The target is the DNA-directed RNA polymerase subunit Rpo3: MDIDIIEISERKAKFILSGVSTAFANGLRRSILAEVPVLAIDDVNIYDNTSVLYDEQLALRMGLIPLKADTSTYVLPEDCSCGGAGCASCQVTLTLSAEGPKLVTSSELVSTDPGVKPADDTVPIVELKETHKVVVEAIARLGTGRNHAKWQAGVASGYKKMPVITIGECDYCEKCVEACPRNVLEINGNSIKAVNLLDCSMCNLCVEACDMDSIKVTEEDDSFVMTFETTGAMTAAELAVEAVNTIKKKAGQLGEILDTL

The starting binder is a 123-residue nanobody: QVQLVESGGGVVQPGRSLRLSCAASGFSPDFNGNGWYRQAPGKQRELVASIGTHFGFINYADSVKGRFTISRDNSKNTMYLQMNSLKPEDTAVYYCARFVFDLDGGFGEYEYWGQGTQVTVSS

The two are predicted to dock like this:
């Protein structure tokens, strides 16, 4: 397995993964979207809410705020020794107390664990008028995107097979270069080559434009261009590692089951 | 410990050229990616150009395609950015970066960044 990083930032990754099956590449894509646990607000105790939002709408907005945390210090409620009753190992409390007039944002959430905070400070929760007030206690728990969208660690996750362009006998007419909307092909004198292969959409316009029928566009079977973004609950690099760890865990559980048969 | 040191920045007139260099020193792990990034005042850091370690695929931001060329010299452990036909909008701090993804053993240090070098394009 070989990896070439094309781009990586705090919340975005694009890379080439080679020497792997389609099943692994798709497993990684699915794990990024839905299998990596994150903390999210799951229960909301509303002590005061004179805002224009109903309690259920306020709770929904709070549940969708991405929380940045070291999730290794927490366990899933179903795996906790407290039996899901709620303890410091499986949950964390956040409070929101605000009076108008102002726009209340995620910056006003206060956590009992200083390592847990909103990924973005600017997420709007509710606008309070002069006489409005909210006093809320929120309980965050680990979950996965498979259970609910609020626990999604990754968004915009996808993959494609690495494109391959094969060029046979060429008369250098430049029709294929002109036909390509992504400018993948270049002719210099008596030389033709793919210069922007990663931009290829496999549309076959170059194949159709070639009067000599010399161009083929195919896919490499074991090489994939991978891309994803995070919600900010963790970095792109952290999410990639956790997604692979999820795949390893499932493979290990299958191996244990097979050994008992 | 890997250290990345950029050089070659400066003040130039529009239409001129600069060549940035990024020398790596210390223990060099097997990197999975190499790139040049830039940050203009008040803007987010953006990718300018990248070159793959294993497959050698090169990627450019649309704003620099045809003007900038990324390259590397593995014998010197140095990455270059040749910047031709410079424009005022190219004014930024330029950072070299190298990346490690260890999907089998977990990520150690994921990214190495230089301190940055200022490029200013003005008349």
């Amino acid at each position: 397995m070989d990896i070439d990083i094309i781009e990586i930032s705090e919340r975005k990754a694009k890379f080439i993964l080679s020497g792997v099956s389609t099943a692994f590449a798709n497993g990684l894509r699915r794990s990024i979207l839905a299998e990596v646990p994150v903390l999210a607000i799951d229960d909301v105790n509303i002590y005061d809410n004179t805002s224009v939002l109903y309690d259920e709408q306020l709770a929904l907005r709070m549940g969708l705020i991405p929380l940045k945390a070291d999730t290794s210090t927490y366990v899933l409620p179903e795996d906790c020794s407290c039996g899901g009753a709620g303890c410091a190992s499986c949950q964390v409390t956040l409070t929101l107390s605000a009076e108008g007039p102002k726009l209340v944002t995620s910056s006003e959430l206060v956590s009992t664990d200083p390592g847990v905070k909103p990924a973005d400070d600017t997420v709007p929760i509710v606008e309070l008028k002069e006489t409005h007030k909210v006093v809320v206690e929120a309980i965050a728990r680990l979950g996965t995107g498979r259970n609910h969208a609020k626990w999604q660690a990754g968004v915009a996750s996808g993959y494609k097979k690495m494109p391959v362009i094969t060029i046979g006998e060429c008369d250098y007419c430049e029709k294929c270069v002109e036909a390509c909307p992504r400018n993948v092909l270049e002719i210099n004198g008596n030389s033709i080559k793919a210069v922007n292969l990663l931009d290829c959409s496999m549309c076959n316009l170059c194949v159709e434009a070639c009067d000599m029928d010399s161009i083929k566009v195919t896919e490499e079977d074991d090489s994939f261009v991978m891309t994803f973004e995070t919600t900010g609950a963790m970095t792109a690099a952290e999410l990639a590692v956790e997604a692979v760890n999820t795949i390893k865990k499932k493979a290990g559980q299958l191996g244990e089951i097979l050994d008992t048969l | 410990q890997v250290q990345l040191v950029e050089s070659g920045g400066g003040v130039v007139q529009p239409g001129r050229s600069l060549r940035l260099s990024c020398a790596a020193s210390g223990f060099s792990p097997d990197f999975n990616g190499n790139g040049w990034y830039r940050q203009a005042p008040g803007k987010q850091r953006e990718l300018v150009a990248s070159i793959g370690t294993h497959f050698g695929f090169i990627n450019y931001a649309d704003s620099v395609k045809g003007r900038f060329t990324i390259s590397r010299d593995n014998s010197k452990n140095t990455m270059y950015l040749q910047m031709n036909s410079l424009k005022p909008e190219d004014t930024a701090v330029y950072y070299c970066a190298r990346f490690v993804f260890d999907l089998d053993g977990g990520f150690g240090e994921y990214e190495y960044w230089g301190q940055g070098t200022q490029v200013t394009v003005s008349s």

The site combines Rpo3's N-terminal strand, Asp2 to Ile8, where acidic and hydrophobic side chains alternate, with a helix face from Ala237 to Lys248 and a patch around Ile16 and Met162. The nanobody's CDR1 and CDR2 loops hydrogen-bond to the strand, while CDR3 spans strand and helix.

Numbering is sequential along each chain, and residues belong to the binder unless marked as the target's. All structures and outcomes here are computed, so real binding may differ.

## Trial 1: G52K and L103F

Q: Do G52K and L103F make a better binder than the starting design?

A: No, the prediction is a far poorer one. Gly52 in CDR2 grazes target Asp4, while Leu103 in CDR3 nestles against target Met1, Ile3 and Val244. Either larger side chain might crowd the interface, but the variant cannot be placed reliably, so the cause is unclear. The start remains our working design.

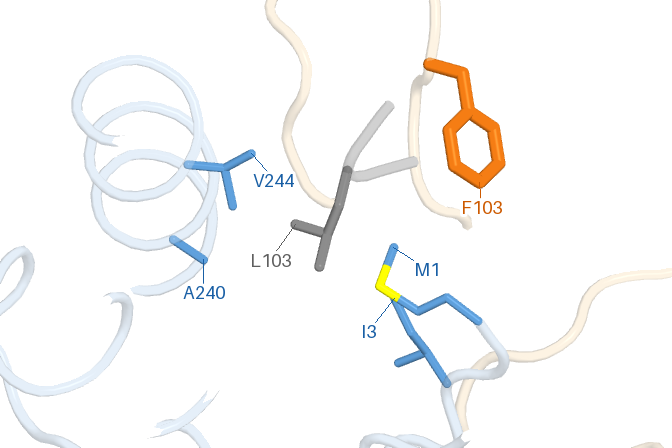
L103F laid onto the earlier pose, with the old side chain gray, the new one orange, and target Met1, Ile3, Ala240 and Val244 blue. In every panel, a dashed line is a polar contact in that particular model; some don't hold up in repeat predictions, and the text doesn't count them.

## Trial 2: F57L, F99R and Y110L

Q: Does the F57L, F99R, Y110L variant retain less affinity than the working design?

A: Yes, it is predicted to retain far less. Three aromatic rings leave hydrophobic surfaces: Phe57 from around target Ile16, Phe99 from target Ile5 and Ile8, and Tyr110 from the target helix. Putting charged arginine among isoleucines is plausibly costly, though there is no trustworthy pose to confirm it.

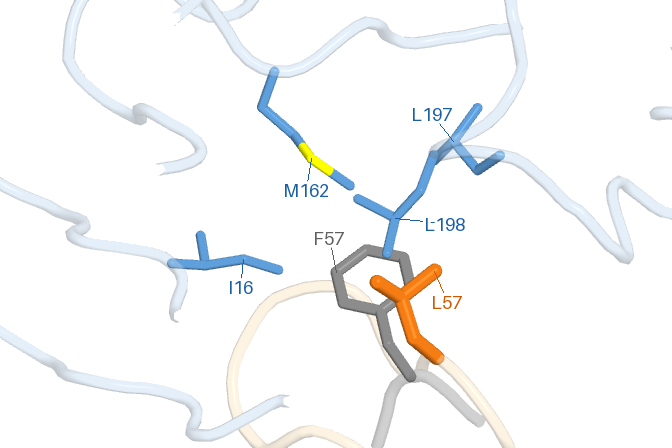
F57L beside target Ile16, Met162, Leu197 and Leu198.

## Trial 3: H54K and F57I

Q: Do H54K and F57I reduce binding?

A: No, they greatly increase predicted binding, and both enter the working design. In CDR2, Lys54 keeps histidine's backbone hydrogen bond to target Asp4 and adds a salt bridge to target Asp2. Ile57 rests on target Leu198, leaving phenylalanine's former partners, and CDR3 gains helix contacts. A positive charge seems well suited to this acidic strand, but neither edit is tested alone.

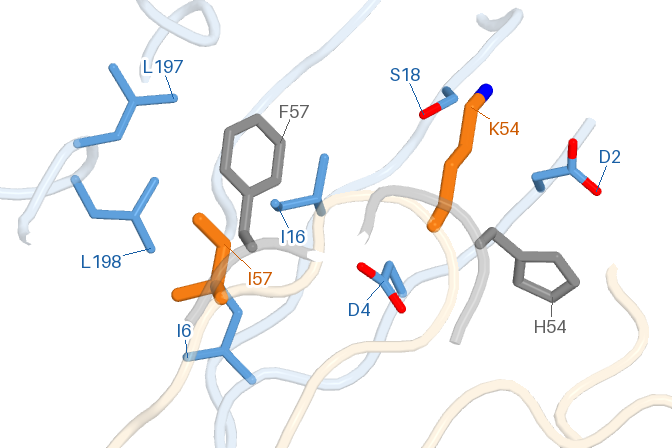
F57I and H54K with target Asp2, Asp4, Ile16, Leu197 and Leu198.

## Trial 4: N32M, G33T and D102W

Q: Where does the N32M, G33T, D102W variant stand against the working design?

A: Far behind in predicted binding. In CDR1, Asn32's side chain hydrogen-bonds to the backbone of target Ile3, a role methionine cannot fill. Gly33 and Asp102 only skim the target. Losing that bond may matter, but the modelled complex is too uncertain to tell.

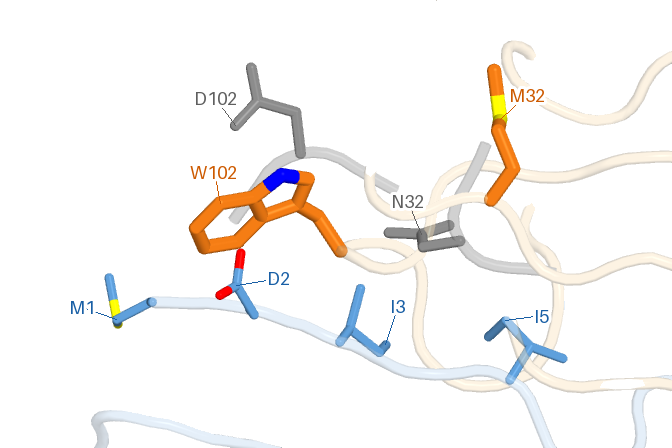
N32M and D102W laid onto the earlier pose, near target Met1, Asp2, Ile3 and Ile5.

## Trial 5: T53N and L103M

Q: Would the T53N, L103M variant be preferred for engaging Rpo3?

A: No, the working design is expected to bind better. Asn53 preserves the backbone bond to target Asp4, and Met103 keeps leucine's partners. Nearby, Gly105 loses its bond to target Lys248 and Phe107 leaves target Val244. Contacts at the edited positions do not explain the decline.

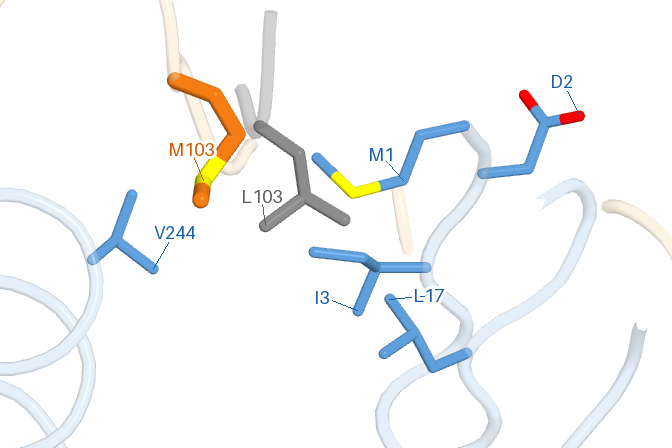
L103M among target Met1, Ile3, Leu17 and Val244.

## Trial 6: S28T and F101L

Q: Gain, loss or no change from S28T and F101L?

A: A predicted loss. Position 28 has no lasting target contact in either form. Phe101 in CDR3 bridges target Ile3, Ile5 and Ile8 to target Ala237, whereas leucine reaches only the first two. The smaller side chain probably fills the space between strand and helix less well.

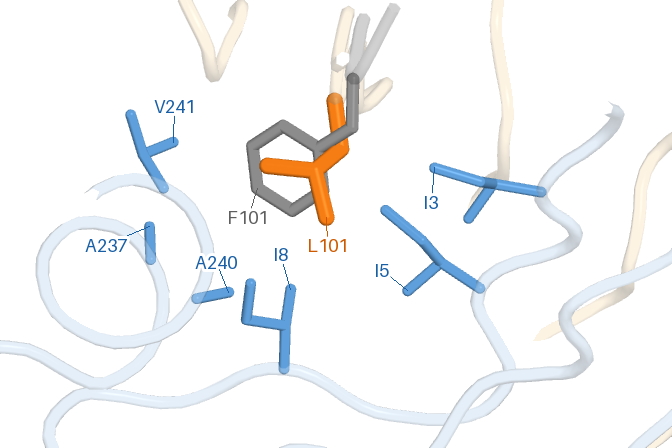
F101L between target Ile3, Ile5, Ile8 and Ala237.

## Trial 7: G33P and T53I

Q: Is the version with G33P and T53I a better binder?

A: No, it is modelled as much poorer. Ile53 retains the backbone bond to target Asp4 and adds packing against target Asp2. However, Pro33 loses glycine's light touch on target Ile5, and Asn32 loses its hydrogen bonds to the strand. Proline's constrained backbone may pull its neighbour out of position.

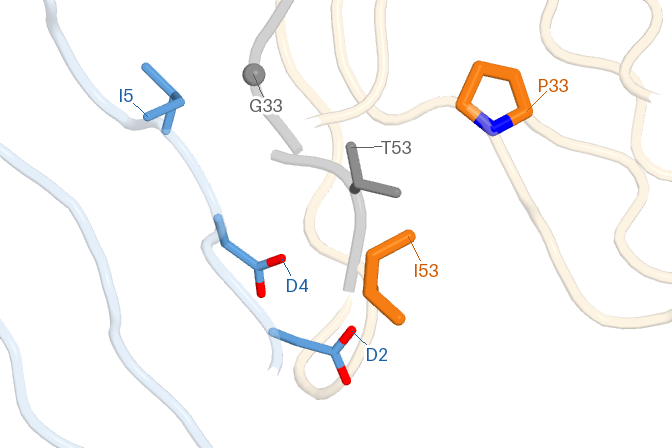
T53I and G33P alongside target Asp2, Asp4 and Ile5.

## Trial 8: N32Y and F101L

Q: Does the binder retain less affinity with N32Y and F101L?

A: Yes, far less, by prediction. Tyr32 keeps the backbone pairing with target Ile5 but loses asparagine's hydrogen bond and packing at target Ile3. Leu101 holds only target Ala237, giving up the isoleucines. Both changes appear to loosen the grip on the strand.

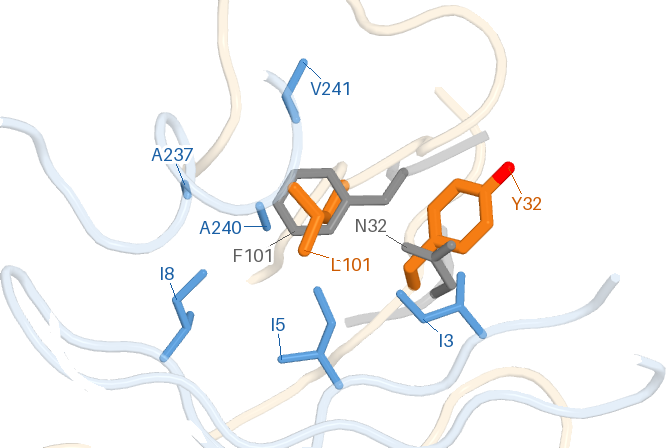
F101L and N32Y with target Ile3, Ile5, Ile8 and Ala237.

## Trial 9: S50Q, G106A and Y110T

Q: Do S50Q, G106A and Y110T reduce binding?

A: Yes, computed binding falls. Gln50 trades serine's hydrogen bond to the backbone of target Ile6 for packing against target Glu7, perhaps because it is too long for the original geometry. Thr110 gives up tyrosine's contacts with target Ala237 and Val241. Position 106 stays off the interface.

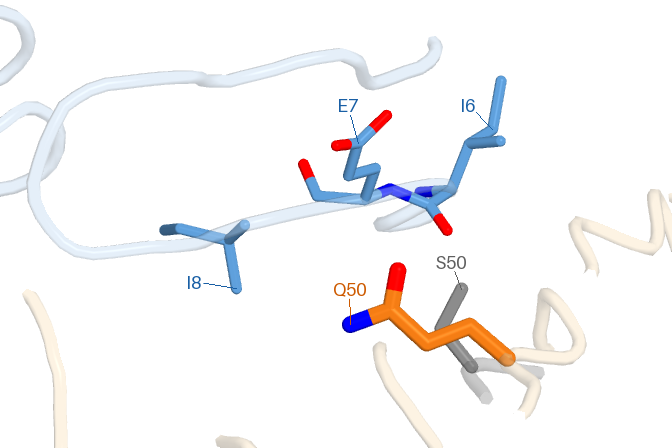
S50Q next to target Ile6, Glu7 and Ile8.

## Trial 10: P29S, T53N and Y110K

Q: Where do P29S, T53N and Y110K leave the binder?

A: Behind the working design in the prediction. Position 29 remains out of steady contact, and position 53 keeps its backbone bond. Lys110 abandons the hydrophobic helix surface that tyrosine covers. Glu109 picks up target Ala237, apparently without making up the difference.

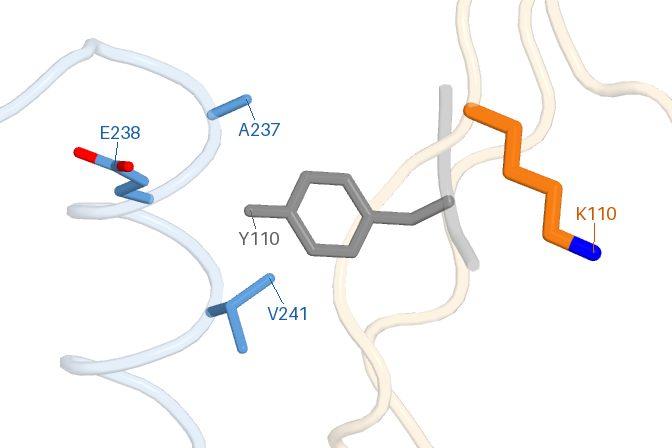
Y110K near target Ala237, Glu238 and Val241.

## Trial 11: G52S, F107W and E109M

Q: Would the G52S, F107W, E109M variant be preferred over the working design?

A: Yes, it is predicted to bind better, and all three edits carry forward. Where glycine hardly reaches, Ser52 hydrogen-bonds to target Asp4 and touches target Ile6. Trp107 keeps target Asn245 and exchanges target Val241 and Val244 for Lys248. Met109 replaces an unengaged glutamate with hydrophobic packing against target Ile5 and Ala237. Asn59 also gains a hydrogen bond to target Glu7. Any of these could contribute.

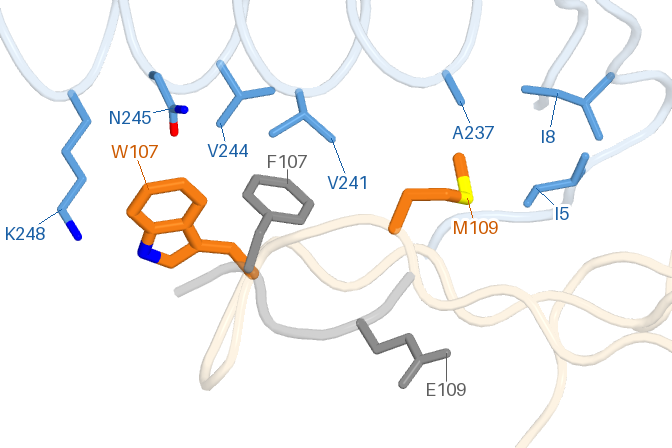
F107W and E109M with target Ile5, Ala237, Asn245 and Lys248.

## Trial 12: F99A, W107V and E111D

Q: Do F99A, W107V and E111D bring a gain, a loss or no change?

A: A large predicted loss. All three CDR3 side chains shrink. Ala99 touches target Ile5 instead of Ile8, Val107 swaps target Asn245 and Lys248 for Val244, and Asp111 loses a faint contact with target Ala237. The binder shifts and Asn32's strand bonds disappear, suggesting that CDR3 bulk helps hold the pose.

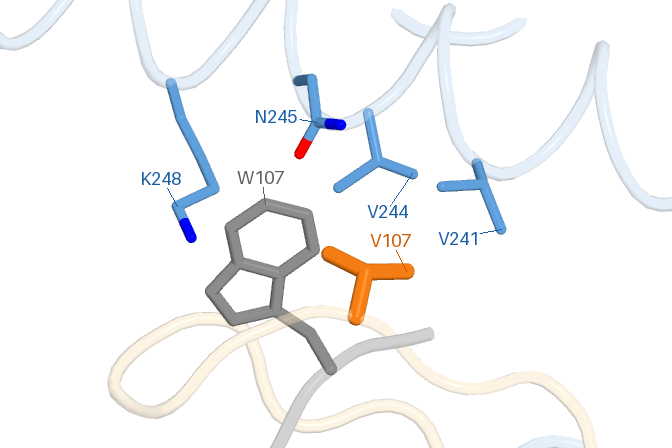
W107V beside target Val241, Val244, Asn245 and Lys248.

## Trial 13: G33L and G106L

Q: Do G33L and G106L give a better binder?

A: No, a far poorer one is predicted. The glycines make little or no target contact, and neither leucine finds a steady partner. Meanwhile Asn32, Phe101 and Leu103 each lose some packing. The effect looks indirect, perhaps because the loops need glycine's flexibility or small size.

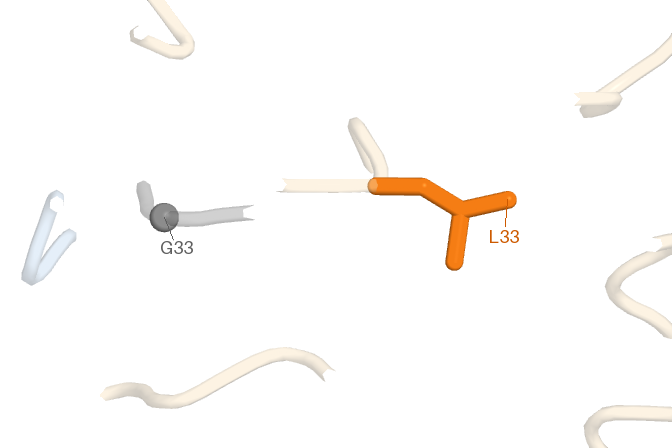
G33L with the old binder laid onto the new pose and no target residue close enough to draw.

## Trial 14: G33L and F55R

Q: Is less affinity retained with G33L and F55R?

A: Yes, expected affinity drops. Arg55 keeps phenylalanine's contacts, adding a hydrogen bond to target Ser18 and a salt bridge to target Glu220. Leu33 this time reaches target Ile5 and Ile6. Yet Asn32 loses its backbone pairing with target Ile5 and its packing against target Ile3, which may outweigh the additions.

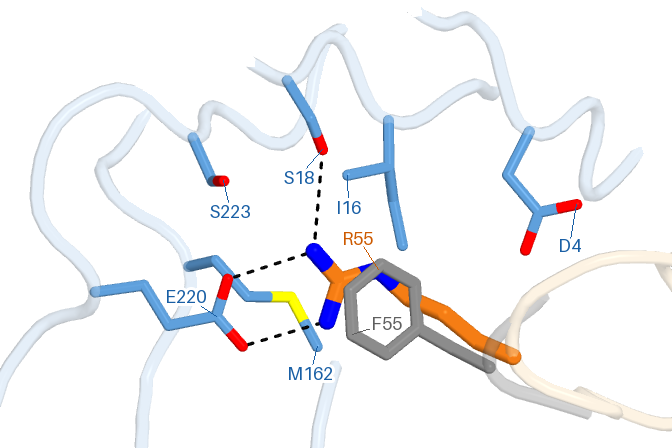
F55R among target Asp4, Ile16, Ser18, Met162 and Glu220.

## Trial 15: I51T, N59D and D104F

Q: Do I51T, N59D and D104F weaken binding?

A: Yes, modelled binding weakens. Position 51 only brushes target Ile5 either way. Phe104, replacing a barely engaged aspartate, finds target Met1, Ile3, Leu17 and Phe24. But Asp59 turns a hydrogen bond with target Glu7 into a close pairing of negative charges, a likely penalty.

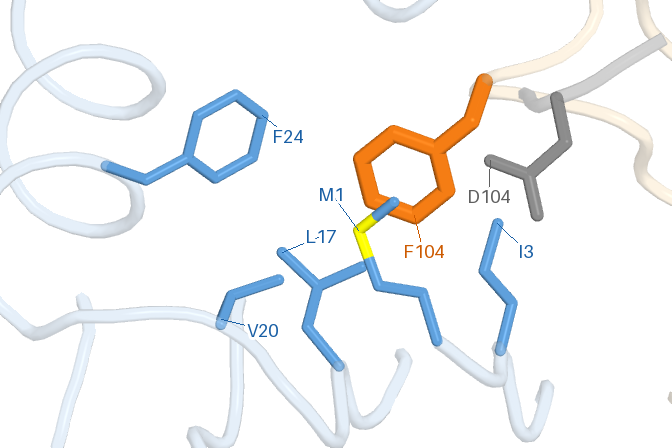
D104F near target Met1, Ile3, Leu17 and Phe24, with the old binder laid onto the new pose.

## Trial 16: G33L, F55Y and L103M

Q: How does the G33L, F55Y, L103M variant compare with the working design?

A: It is predicted to fall far behind. Leu33 has no stable partner, and Met103 keeps only target Met1. Tyr55 gains a hydrogen bond to target Ser223 but lets go of target Asp4. The binder shifts and Asn32 loses its strand bonds, so a weaker hold on the strand is a plausible cause.

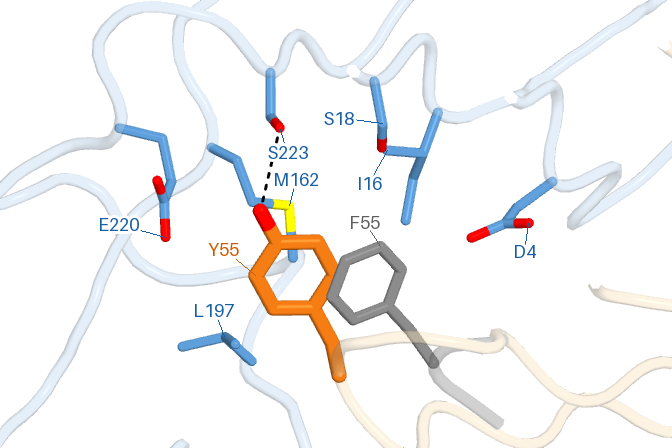
F55Y with target Asp4, Ile16, Met162, Glu220 and Ser223.

## The overall best design

The design from trial 11 carries G52S, H54K, F57I, F107W and E109M. It has a confidently modelled interface and is predicted to bind far better than the start.

Its sequence is: QVQLVESGGGVVQPGRSLRLSCAASGFSPDFNGNGWYRQAPGKQRELVASISTKFGIINYADSVKGRFTISRDNSKNTMYLQMNSLKPEDTAVYYCARFVFDLDGGWGMYEYWGQGTQVTVSS

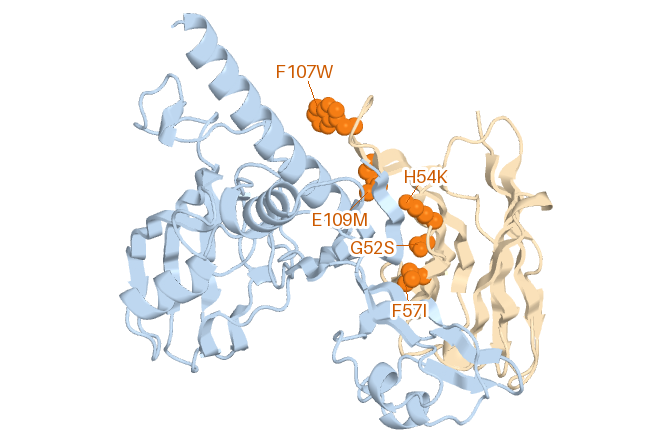
The final complex, with the target pale blue, the binder pale orange and side chains that differ from the start as orange spheres.

## What Rpo3 wants from a binder

The predictions favor hydrogen bonds along the backbone of the target's N-terminal strand, supplied by Asn32, Tyr37 and Ser50. They also favor donors or positive charge facing its acids: Ser52 at target Asp4, Lys54 at target Asp2 and Asn59 at target Glu7.

Around these, they favor hydrophobic side chains. Phe55 and Ile57 cover target Ile16, Met162 and Leu198, while bulky Phe99, Phe101, Leu103, Trp107 and Met109 cover the strand's isoleucines and the helix.

Because edits always come in groups, single-position lessons are inferences. Still, the predictions argue against replacing Asn32 or Gly33, shrinking the CDR3 aromatics, putting charge on hydrophobic surfaces or placing an acid beside target Glu7. Extra contacts elsewhere do not appear to repay a disturbed strand.